# Substitutions in a nanobody against Vibrio YfiA

The target was the ribosome hibernation protein YfiA from Vibrio.

Target sequence: MKLNITGKNIEITSAIRNHIESKFKKLEKWQTDIISCQTTFSEEPGKQMKFEAVIKVPKGQLIASAIHEDLYAAINEVEQKLERQLNKLQHKPDARRAEKPEVVEEE

Starting nanobody, numbered sequentially along the chain: QVQLQESGGGLVQAGGSLRLTCALSERVSDNWILGWFRQPPGKEREFVASLLLIILLPHYTDSVKGRFTISRDNAENTLYLQMNSLKTEDTAVYYCAAKETTRVSLTPEYAYWGQGTQVTVSS

Predicted structure:
């Protein structure tokens, strides 16, 4: 998928880029419908960071964000939110393979 | 263990400039925050500036904003503090500090500290 990573008035280093890329690869195993993903880091009041993702899919777009003091925690929360939204999008041909992922709806 | 060594302190007239240097004994990854603190005569050590390396995000205490610039040279394994428009109240022992973190917290408990370098600003 096409993943764009930007920072509003901040520089995106290779360490954080690699973490975002690694986490967001999990979304590809869910569905191959992701057209593109735009992600943005920005600073928030109180020494916190906002991470936001906008994913384009054939039927529209999915948006998730999180605010955390720890940048990796913000990335992780957004990825989890996007997984839940992708799961709810529910457009799967599920008879195609012997292998199936187990989906557990718990929080 | 990372060891830190400050240099570049000295005596300077008000309105002048100094650049402090902090040499790190080993290279650190981007998952670190580097900082400068100072202890004025008879006062507690106070925060001056920090640089969160994972996003190269600087923070400054209000009294030095616009006058001081924190930066690093990754190739030289060195942290800098450029101090311009110095005032007599900037007189202090300046310390560099470091911690492994990806948090933007304003006052993390820094794990590694230098020995300090004296900066004296005369009128």
């Amino acid at each position: 998928m096409k993943l764009n990573i930007t920072g509003k008035n901040i520089e995106i280093t290779s360490a954080i880029r690699n973490h975002i890329e690694s986490k967001f690869k999990k979304l590809e195993k869910w569905q191959t419908d992701i057209i593109s993903c735009q992600t943005t880091f920005s600073e928030e009041p109180g020494k916190q960071m906002k991470f936001e993702a906008v994913i384009k899919v054939p039927k529209g777009q999915l948006i998730a964000s999180a605010i955390h003091e720890d940048l990796y925690a913000a990335i992780n929360e957004v990825e989890q939110k996007l997984e839940r939204q992708l799961n709810k999008l529910q457009h799967k041909p599920d008879a195609r393979r012997a292998e199936k992922p187990e989906v557990v709806e718990e929080e | 263990q990372v060891q830190l060594q400050e240099s570049g302190g000295g005596l300077v007239q008000a309105g002048g400039s100094l650049r402090l240097t902090c040499a790190l004994s080993e290279r650190v990854s981007d998952n670190w925050i580097l900082g400068w603190f100072r202890q004025p005569p008879g006062k507690e050590r106070e925060f001056v500036a920090s640089l969160l390396l994972i996003i190269l995000l600087p923070h400054y205490t209000d009294s030095v904003k616009g006058r001081f610039t924190i930066s690093r040279d990754n190739a030289e394994n060195t942290l800098y503090l450029q101090m311009n428009s110095l005032k007599t109240e900037d007189t202090a022992v300046y310390y560099c500090a470091a911690k492994e973190t990806t948090r933007v917290s304003l006052t993390p408990e820094y794990a590694y500290w230098g020995q300090g370098t004296q900066v004296t600003v005369s009128s």

All structures and binding outcomes here came from computed predictions, and none was measured.

## 1. Position 102

The first variant, with serine in place of the binder's Thr102, was predicted to bind more weakly than the starting design. This CDR3 threonine had hydrogen-bonded to target Asp70, made a backbone hydrogen bond with Leu71 and rested against Tyr72. Serine kept the hydroxyl and lacked only a methyl group, but without a reliable pose the loss remained unexplained.

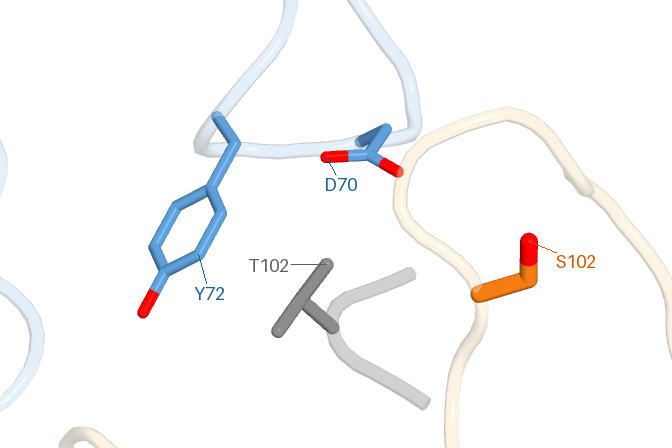
Serine (orange) in place of Thr102 (gray), laid onto the earlier pose, with target Asp70 and Tyr72 (blue). These views use one predicted model apiece and draw its polar contacts as dashes; the text follows the consensus of the predictions, so the two can differ.

## 2. Position 57

Valine in place of the binder's Leu57 appeared detrimental to predicted binding. The CDR2 leucine had lain against Glu43 on a target strand. The shorter valine may have reached that surface less well, although the variant could not be placed with confidence.

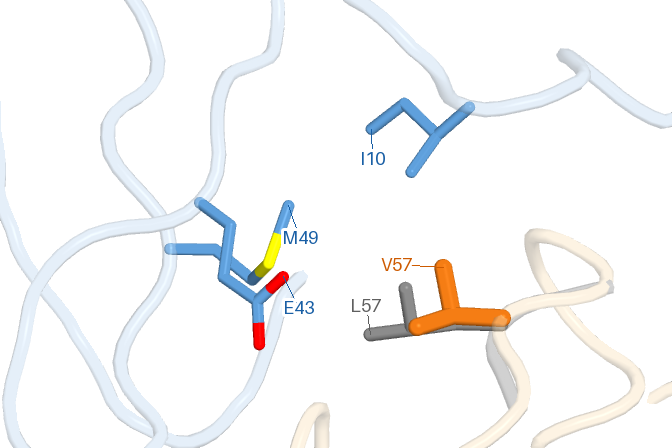
Valine in place of Leu57, laid onto the earlier pose, with target Ile10, Glu43 and Met49.

## 3. Position 103

As for glycine in place of Arg103, the binder was predicted to hold the target more loosely. Arginine had packed against target Glu69 and Asp70 and formed a salt bridge with Glu69. No dependable pose emerged. Removing the whole side chain probably cost packing and made CDR3 more flexible, so the charge could not be singled out.

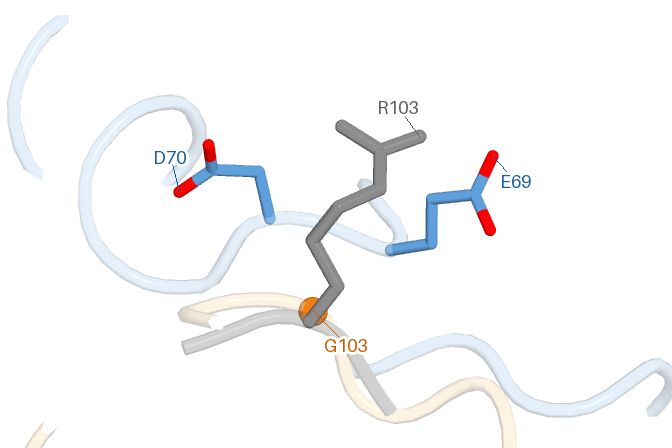
Glycine in place of Arg103, with target Glu69 and Asp70.

## 4. Positions 30, 31, 102 and 103

The binder received glutamine in place of Asp30, threonine in place of Asn31, arginine in place of Thr102 and tyrosine in place of Arg103. Versus the best design so far, predicted binding was weaker. The original residues had touched target Ala15, hydrogen-bonded to Tyr72 and Asp70, and paired with the charge of Glu69. A long arginine may have fitted poorly at 102, but the pose was uncertain and no substitution was isolated.

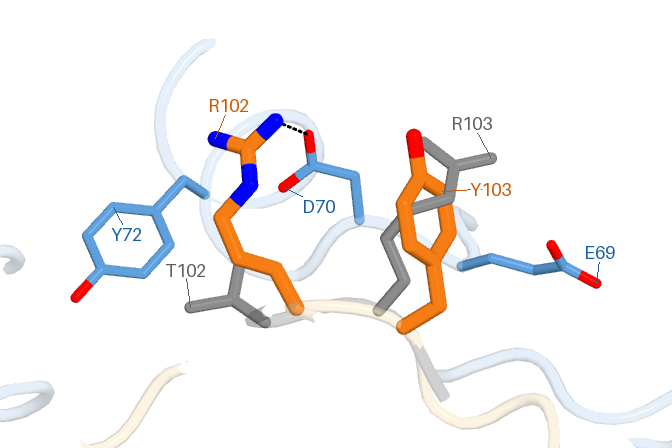
Arginine in place of Thr102 and tyrosine in place of Arg103, with target Glu69, Asp70 and Tyr72.

## 5. Positions 34, 102, 104 and 111

Valine in place of the binder's Leu34, glycine in place of Thr102, leucine in place of Val104 and proline in place of Ala111 together appeared harmful to modelled binding. Positions 34 and 111 had made no lasting target contact, whereas 102 and 104 had formed backbone hydrogen bonds with target Leu71 and Glu69. Glycine and proline could have reshaped CDR3 and disturbed that pairing, though no trustworthy structure showed it.

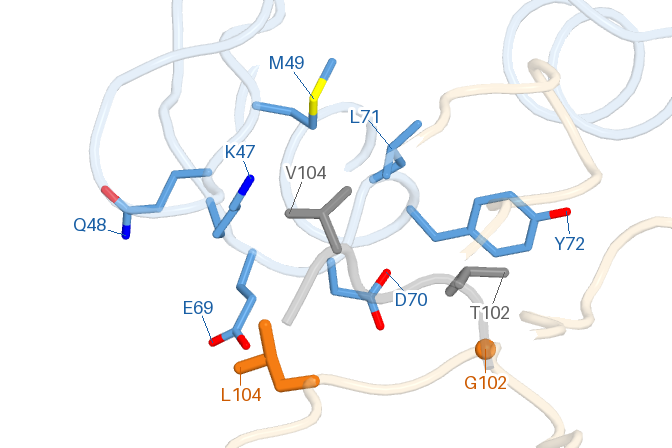
Leucine in place of Val104 and glycine in place of Thr102, laid onto the earlier pose, with target Lys47 to Met49 and Glu69 to Tyr72.

## 6. Position 54

With serine in place of Ile54, the binder was expected to grip more loosely. Isoleucine had packed against target Ile16 and Tyr72, both in helices, and made a backbone hydrogen bond to Thr13. The new contacts were unresolved, but a small polar side chain probably covered this hydrophobic patch poorly.

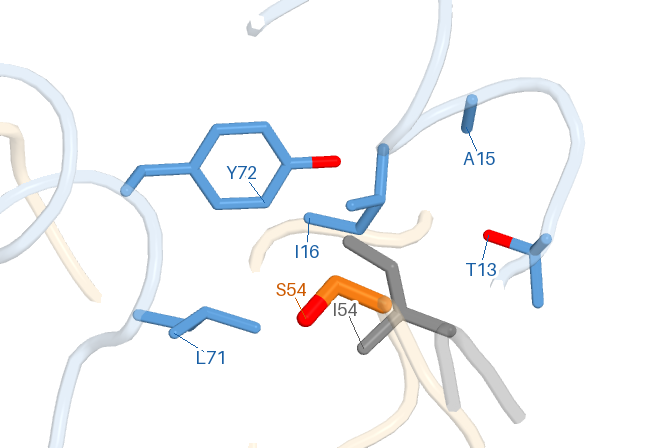
Serine in place of Ile54, with target Thr13, Ala15, Ile16, Leu71 and Tyr72.

## 7. Position 105

The variant with valine in place of the binder's Ser105 was computed to bind more weakly than the best design so far. Serine had no persistent target contact and the variant had no reliable pose, so the contacts did not explain the result.

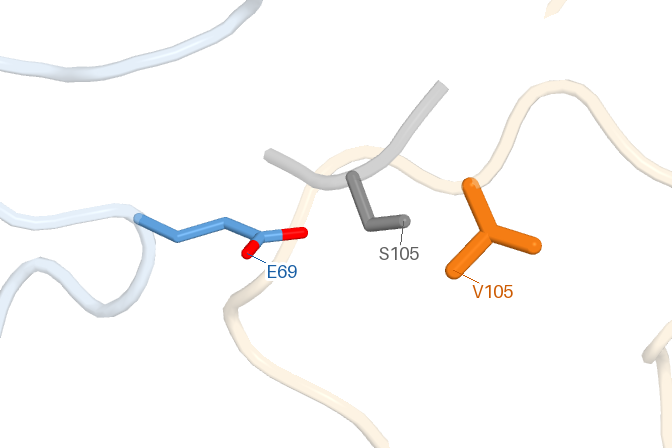
Valine in place of Ser105, laid onto the earlier pose, with target Glu69.

## 8. Positions 55, 57, 103 and 106

Valine in place of the binder's Ile55, isoleucine in place of Leu57, histidine in place of Arg103 and phenylalanine in place of Leu106 appeared detrimental to predicted binding. Ile55 had nestled among target Ile10, Met49 and Leu71, while the other three had met target Glu43, Glu69, Asp70 and Lys47. Valine may have underfilled the hydrophobic site, but an uncertain pose left the cause open.

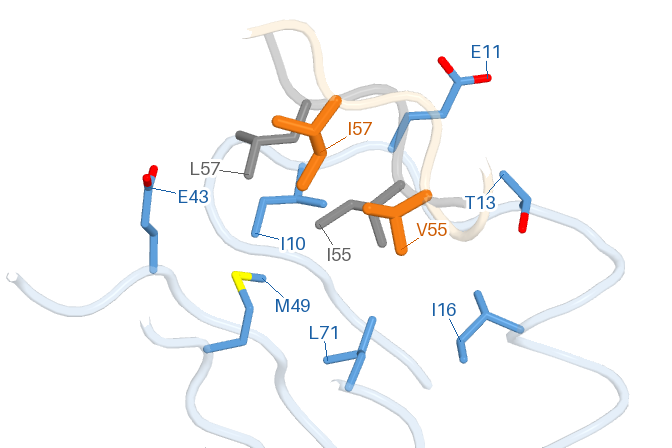
Valine in place of Ile55 and isoleucine in place of Leu57, with target residues including Ile10, Glu43, Met49 and Leu71.

## 9. Position 59

For glutamine in place of the binder's His59, the prediction was looser binding. Histidine had hydrogen-bonded to target Glu43 and Lys47 and leaned against the lysine. Glutamine also offered a donor and an acceptor, so the ring's geometry may have mattered, although the new arrangement could not be established.

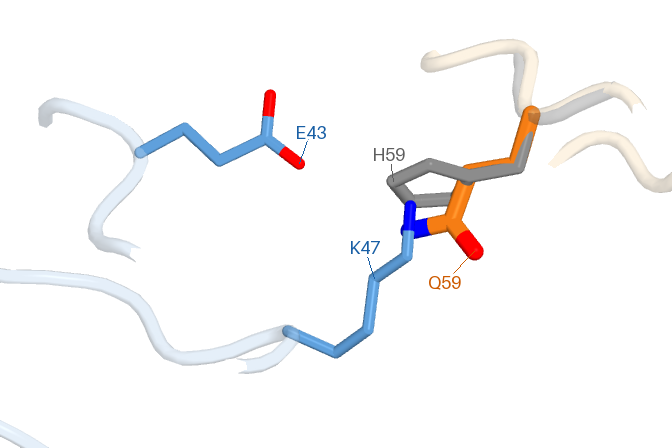
Glutamine in place of His59, laid onto the earlier pose, with target Glu43 and Lys47.

## 10. Positions 30, 55, 59 and 103

This binder carried proline in place of Asp30, threonine in place of Ile55, isoleucine in place of His59 and tyrosine in place of Arg103. Against the best design so far, still the starting sequence, it was predicted to bind more weakly. No convincing pose was found. Threonine brought a hydroxyl to a position that had faced target Ile10, Met49 and Leu71, and isoleucine could not reproduce histidine's hydrogen bonds. Either mismatch could have contributed.

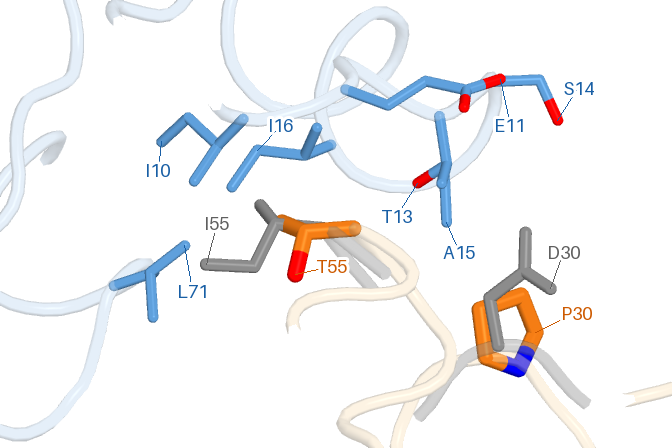
Threonine in place of Ile55 and proline in place of Asp30, laid onto the earlier pose, with target residues including Ile10, Ala15 and Leu71.

## 11. Position 54

Leucine in place of the binder's Ile54 appeared beneficial to predicted binding. It preserved the backbone hydrogen bond to target Thr13 and the packing against Ile16 and Tyr72, and also reached Ala15 and Leu71. Branching one carbon farther from the backbone apparently let the same hydrophobic bulk cover more of the patch. This variant became the best design so far.

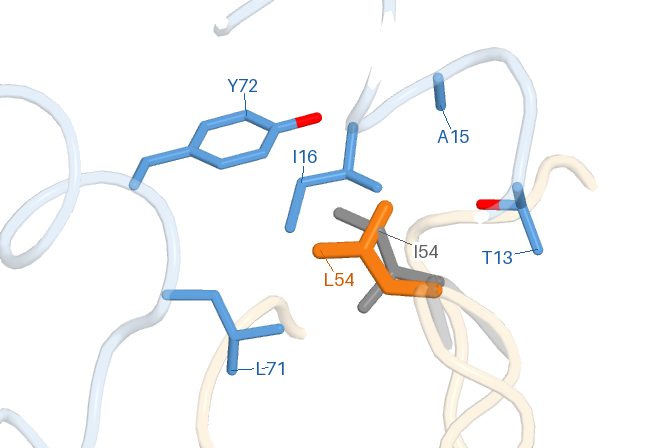
Leucine in place of Ile54, with target Thr13, Ala15, Ile16, Leu71 and Tyr72.

## 12. Positions 31, 54, 102 and 103

With phenylalanine in place of Asn31, isoleucine in place of Leu54, glycine in place of Thr102 and serine in place of Arg103, the binder was predicted to hold far more loosely. Besides undoing the previous gain, these substitutions removed side chains from positions that had bonded to target Tyr72, Asp70 and Glu69. The losses may have accumulated, but the pose was too uncertain to tell. Leu54 stayed.

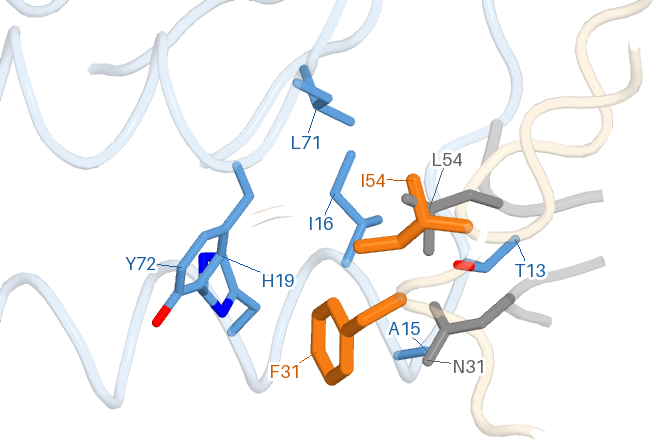
Isoleucine in place of Leu54 and phenylalanine in place of Asn31, with target residues including Ala15, Ile16, His19 and Tyr72.

## 13. Positions 30, 52, 55 and 56

The next binder had glutamate in place of Asp30, tyrosine in place of Leu52, valine in place of Ile55 and tryptophan in place of Leu56. Versus the best design so far, computed binding was far weaker. Leu52 had only grazed target Leu71, and Leu56 had lain against target Glu11 and Thr13. Two bulky aromatics might have disrupted the backbone pairing of binder position 55 with target Glu11, though no reliable pose supported this.

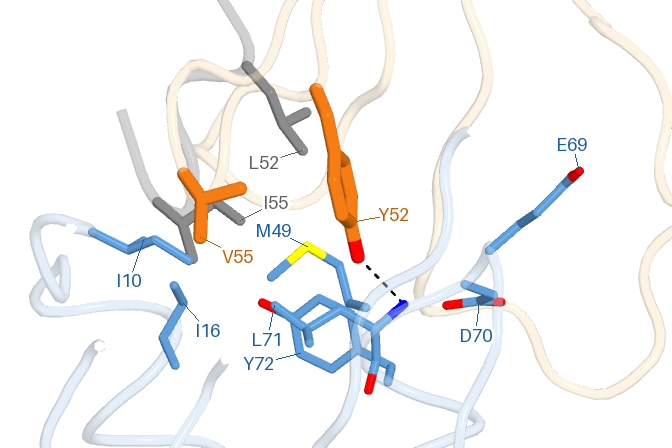
Valine in place of Ile55 and tyrosine in place of Leu52, with target residues including Ile10, Ile16, Met49 and Leu71.

## 14. Positions 54, 103, 104 and 110

Isoleucine in place of the binder's Leu54, phenylalanine in place of Arg103, isoleucine in place of Val104 and aspartate in place of Tyr110 appeared greatly beneficial to predicted binding. All four were carried forward.

Phe103 still packed against target Glu69 and Asp70, so the salt bridge was dispensable here. Ile104 kept the backbone bond to target Glu69 and the contacts with Lys47 and Met49, while trading Leu71 for Gln48. Ile54 also lost target Leu71, and position 110 made no regular contact before or after. Elsewhere, binder His59 gained packing against target Glu43 and binder Ser105 against target Lys47, while binder Ile55 lost target Met49.

Because leucine alone had outperformed isoleucine at 54, the gain probably arose in CDR3, but none of its three substitutions could be credited separately.

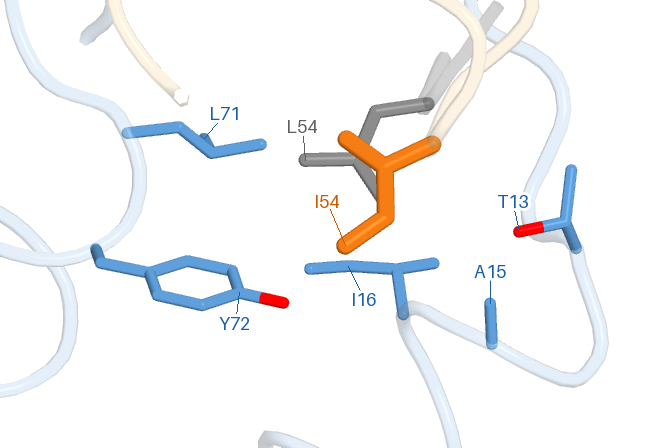
Isoleucine in place of Leu54, with target Thr13, Ala15, Ile16, Leu71 and Tyr72.

## 15. Positions 34, 100, 101 and 102

With valine in place of Leu34, lysine in place of Glu100, serine in place of Thr101 and serine in place of Thr102, the binder was predicted to hold the target more tightly. It became the best design so far. Ser102 reproduced threonine's contacts with target Asp70, Leu71 and Tyr72, and the other positions had no stable contact before or after, so the contacts did not explain the gain. Lysine may have complemented the target's acidic Glu69 and Asp70 from a distance. Serine at 102 had been unfavorable alone in the starting design, suggesting that it was either outweighed here or better suited to the altered loop.

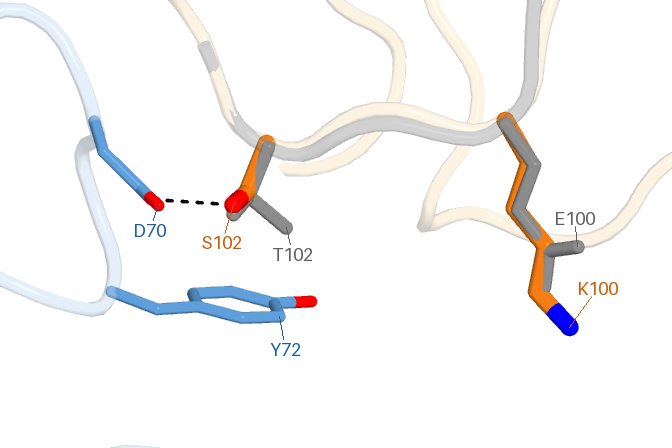
Serine in place of Thr102 and lysine in place of Glu100, with target Asp70 and Tyr72.

## 16. Positions 30, 54, 102 and 103

The binder received asparagine in place of Asp30, valine in place of Ile54, glycine in place of Ser102 and tyrosine in place of Phe103. This variant and the best design so far were predicted to bind about equally, and the substitutions were not kept. Asn30 and Tyr103 retained their predecessors' contacts. Gly102 held the backbone bond to target Leu71 but lost Asp70 and Tyr72. Meanwhile, Val54 added target Leu71, and binder Leu57 reached target Asn9. Gains and losses may have cancelled.

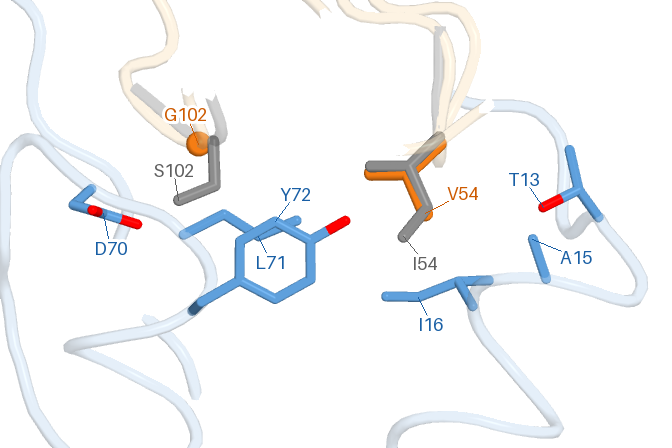
Valine in place of Ile54 and glycine in place of Ser102, with target residues including Ile16, Asp70, Leu71 and Tyr72.

## 17. Positions 55, 56, 57 and 104

Valine in place of the binder's Ile55, histidine in place of Leu56, tyrosine in place of Leu57 and glutamine in place of Ile104 appeared severely detrimental to predicted binding. The three CDR2 residues had covered target Ile10, Glu11, Thr13, Ile16, Glu43 and Leu71, while Ile104 had lain along target Lys47, Gln48 and Met49. The variant could not be positioned reliably. Shorter, aromatic or more polar replacements plausibly disturbed the packing of both loops at once.

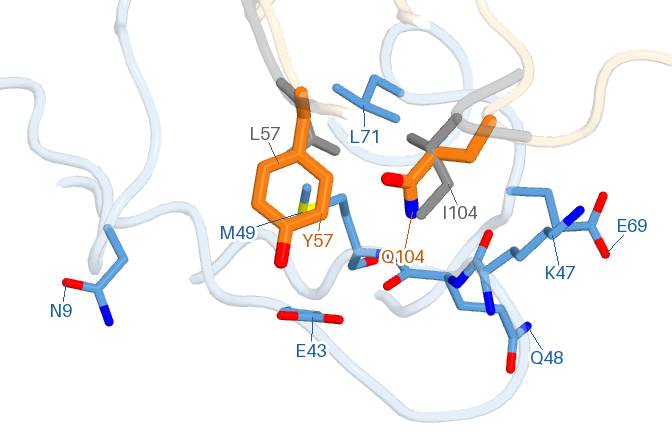
Glutamine in place of Ile104 and tyrosine in place of Leu57, with target residues including Asn9, Glu43, Lys47, Gln48 and Met49.

## The resulting design and the target's preferences

The best design overall was variant 15, which had a confidently modelled interface and was predicted to bind far better than the start. It differed from the starting nanobody by Val34, Lys100, Ser101, Ser102, Phe103, Ile104 and Asp110.

Final sequence: QVQLQESGGGLVQAGGSLRLTCALSERVSDNWIVGWFRQPPGKEREFVASLLLIILLPHYTDSVKGRFTISRDNAENTLYLQMNSLKTEDTAVYYCAAKKSSFISLTPEDAYWGQGTQVTVSS

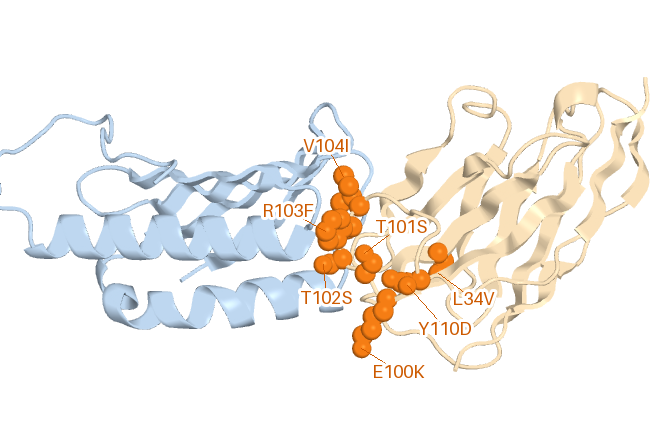
The whole final complex, with the target pale blue, the binder pale orange and side chains that differ from the start as orange spheres.

The predictions favored an interface carried by CDR2 and CDR3, with backbone hydrogen bonds from binder positions 55, 102 and 104 to target Glu11, Leu71 and Glu69, respectively.

In CDR2, they favored aliphatic side chains: leucine or isoleucine at 54 against target Ala15, Ile16 and Tyr72, isoleucine at 55 against target Ile10, Ile16 and Leu71, and leucines at 56 and 57. Valine at 54 was tolerated in one combination. Histidine at 59 supplied a hydrogen bond to target Glu43.

In CDR3, they favored a small hydroxyl-bearing residue at 102 for target Asp70, a large side chain such as phenylalanine at 103 across target Glu69 and Asp70, and isoleucine at 104 along target Lys47 to Met49. The final residues at these positions arrived in groups, so their individual contributions remained uncertain.

The predictions argued against serine at 54, valine at 57 or 105, glutamine at 59 and glycine at 103, each unfavorable alone in the starting design. Every variant that shortened binder Ile55 also fared worse, although always alongside other substitutions.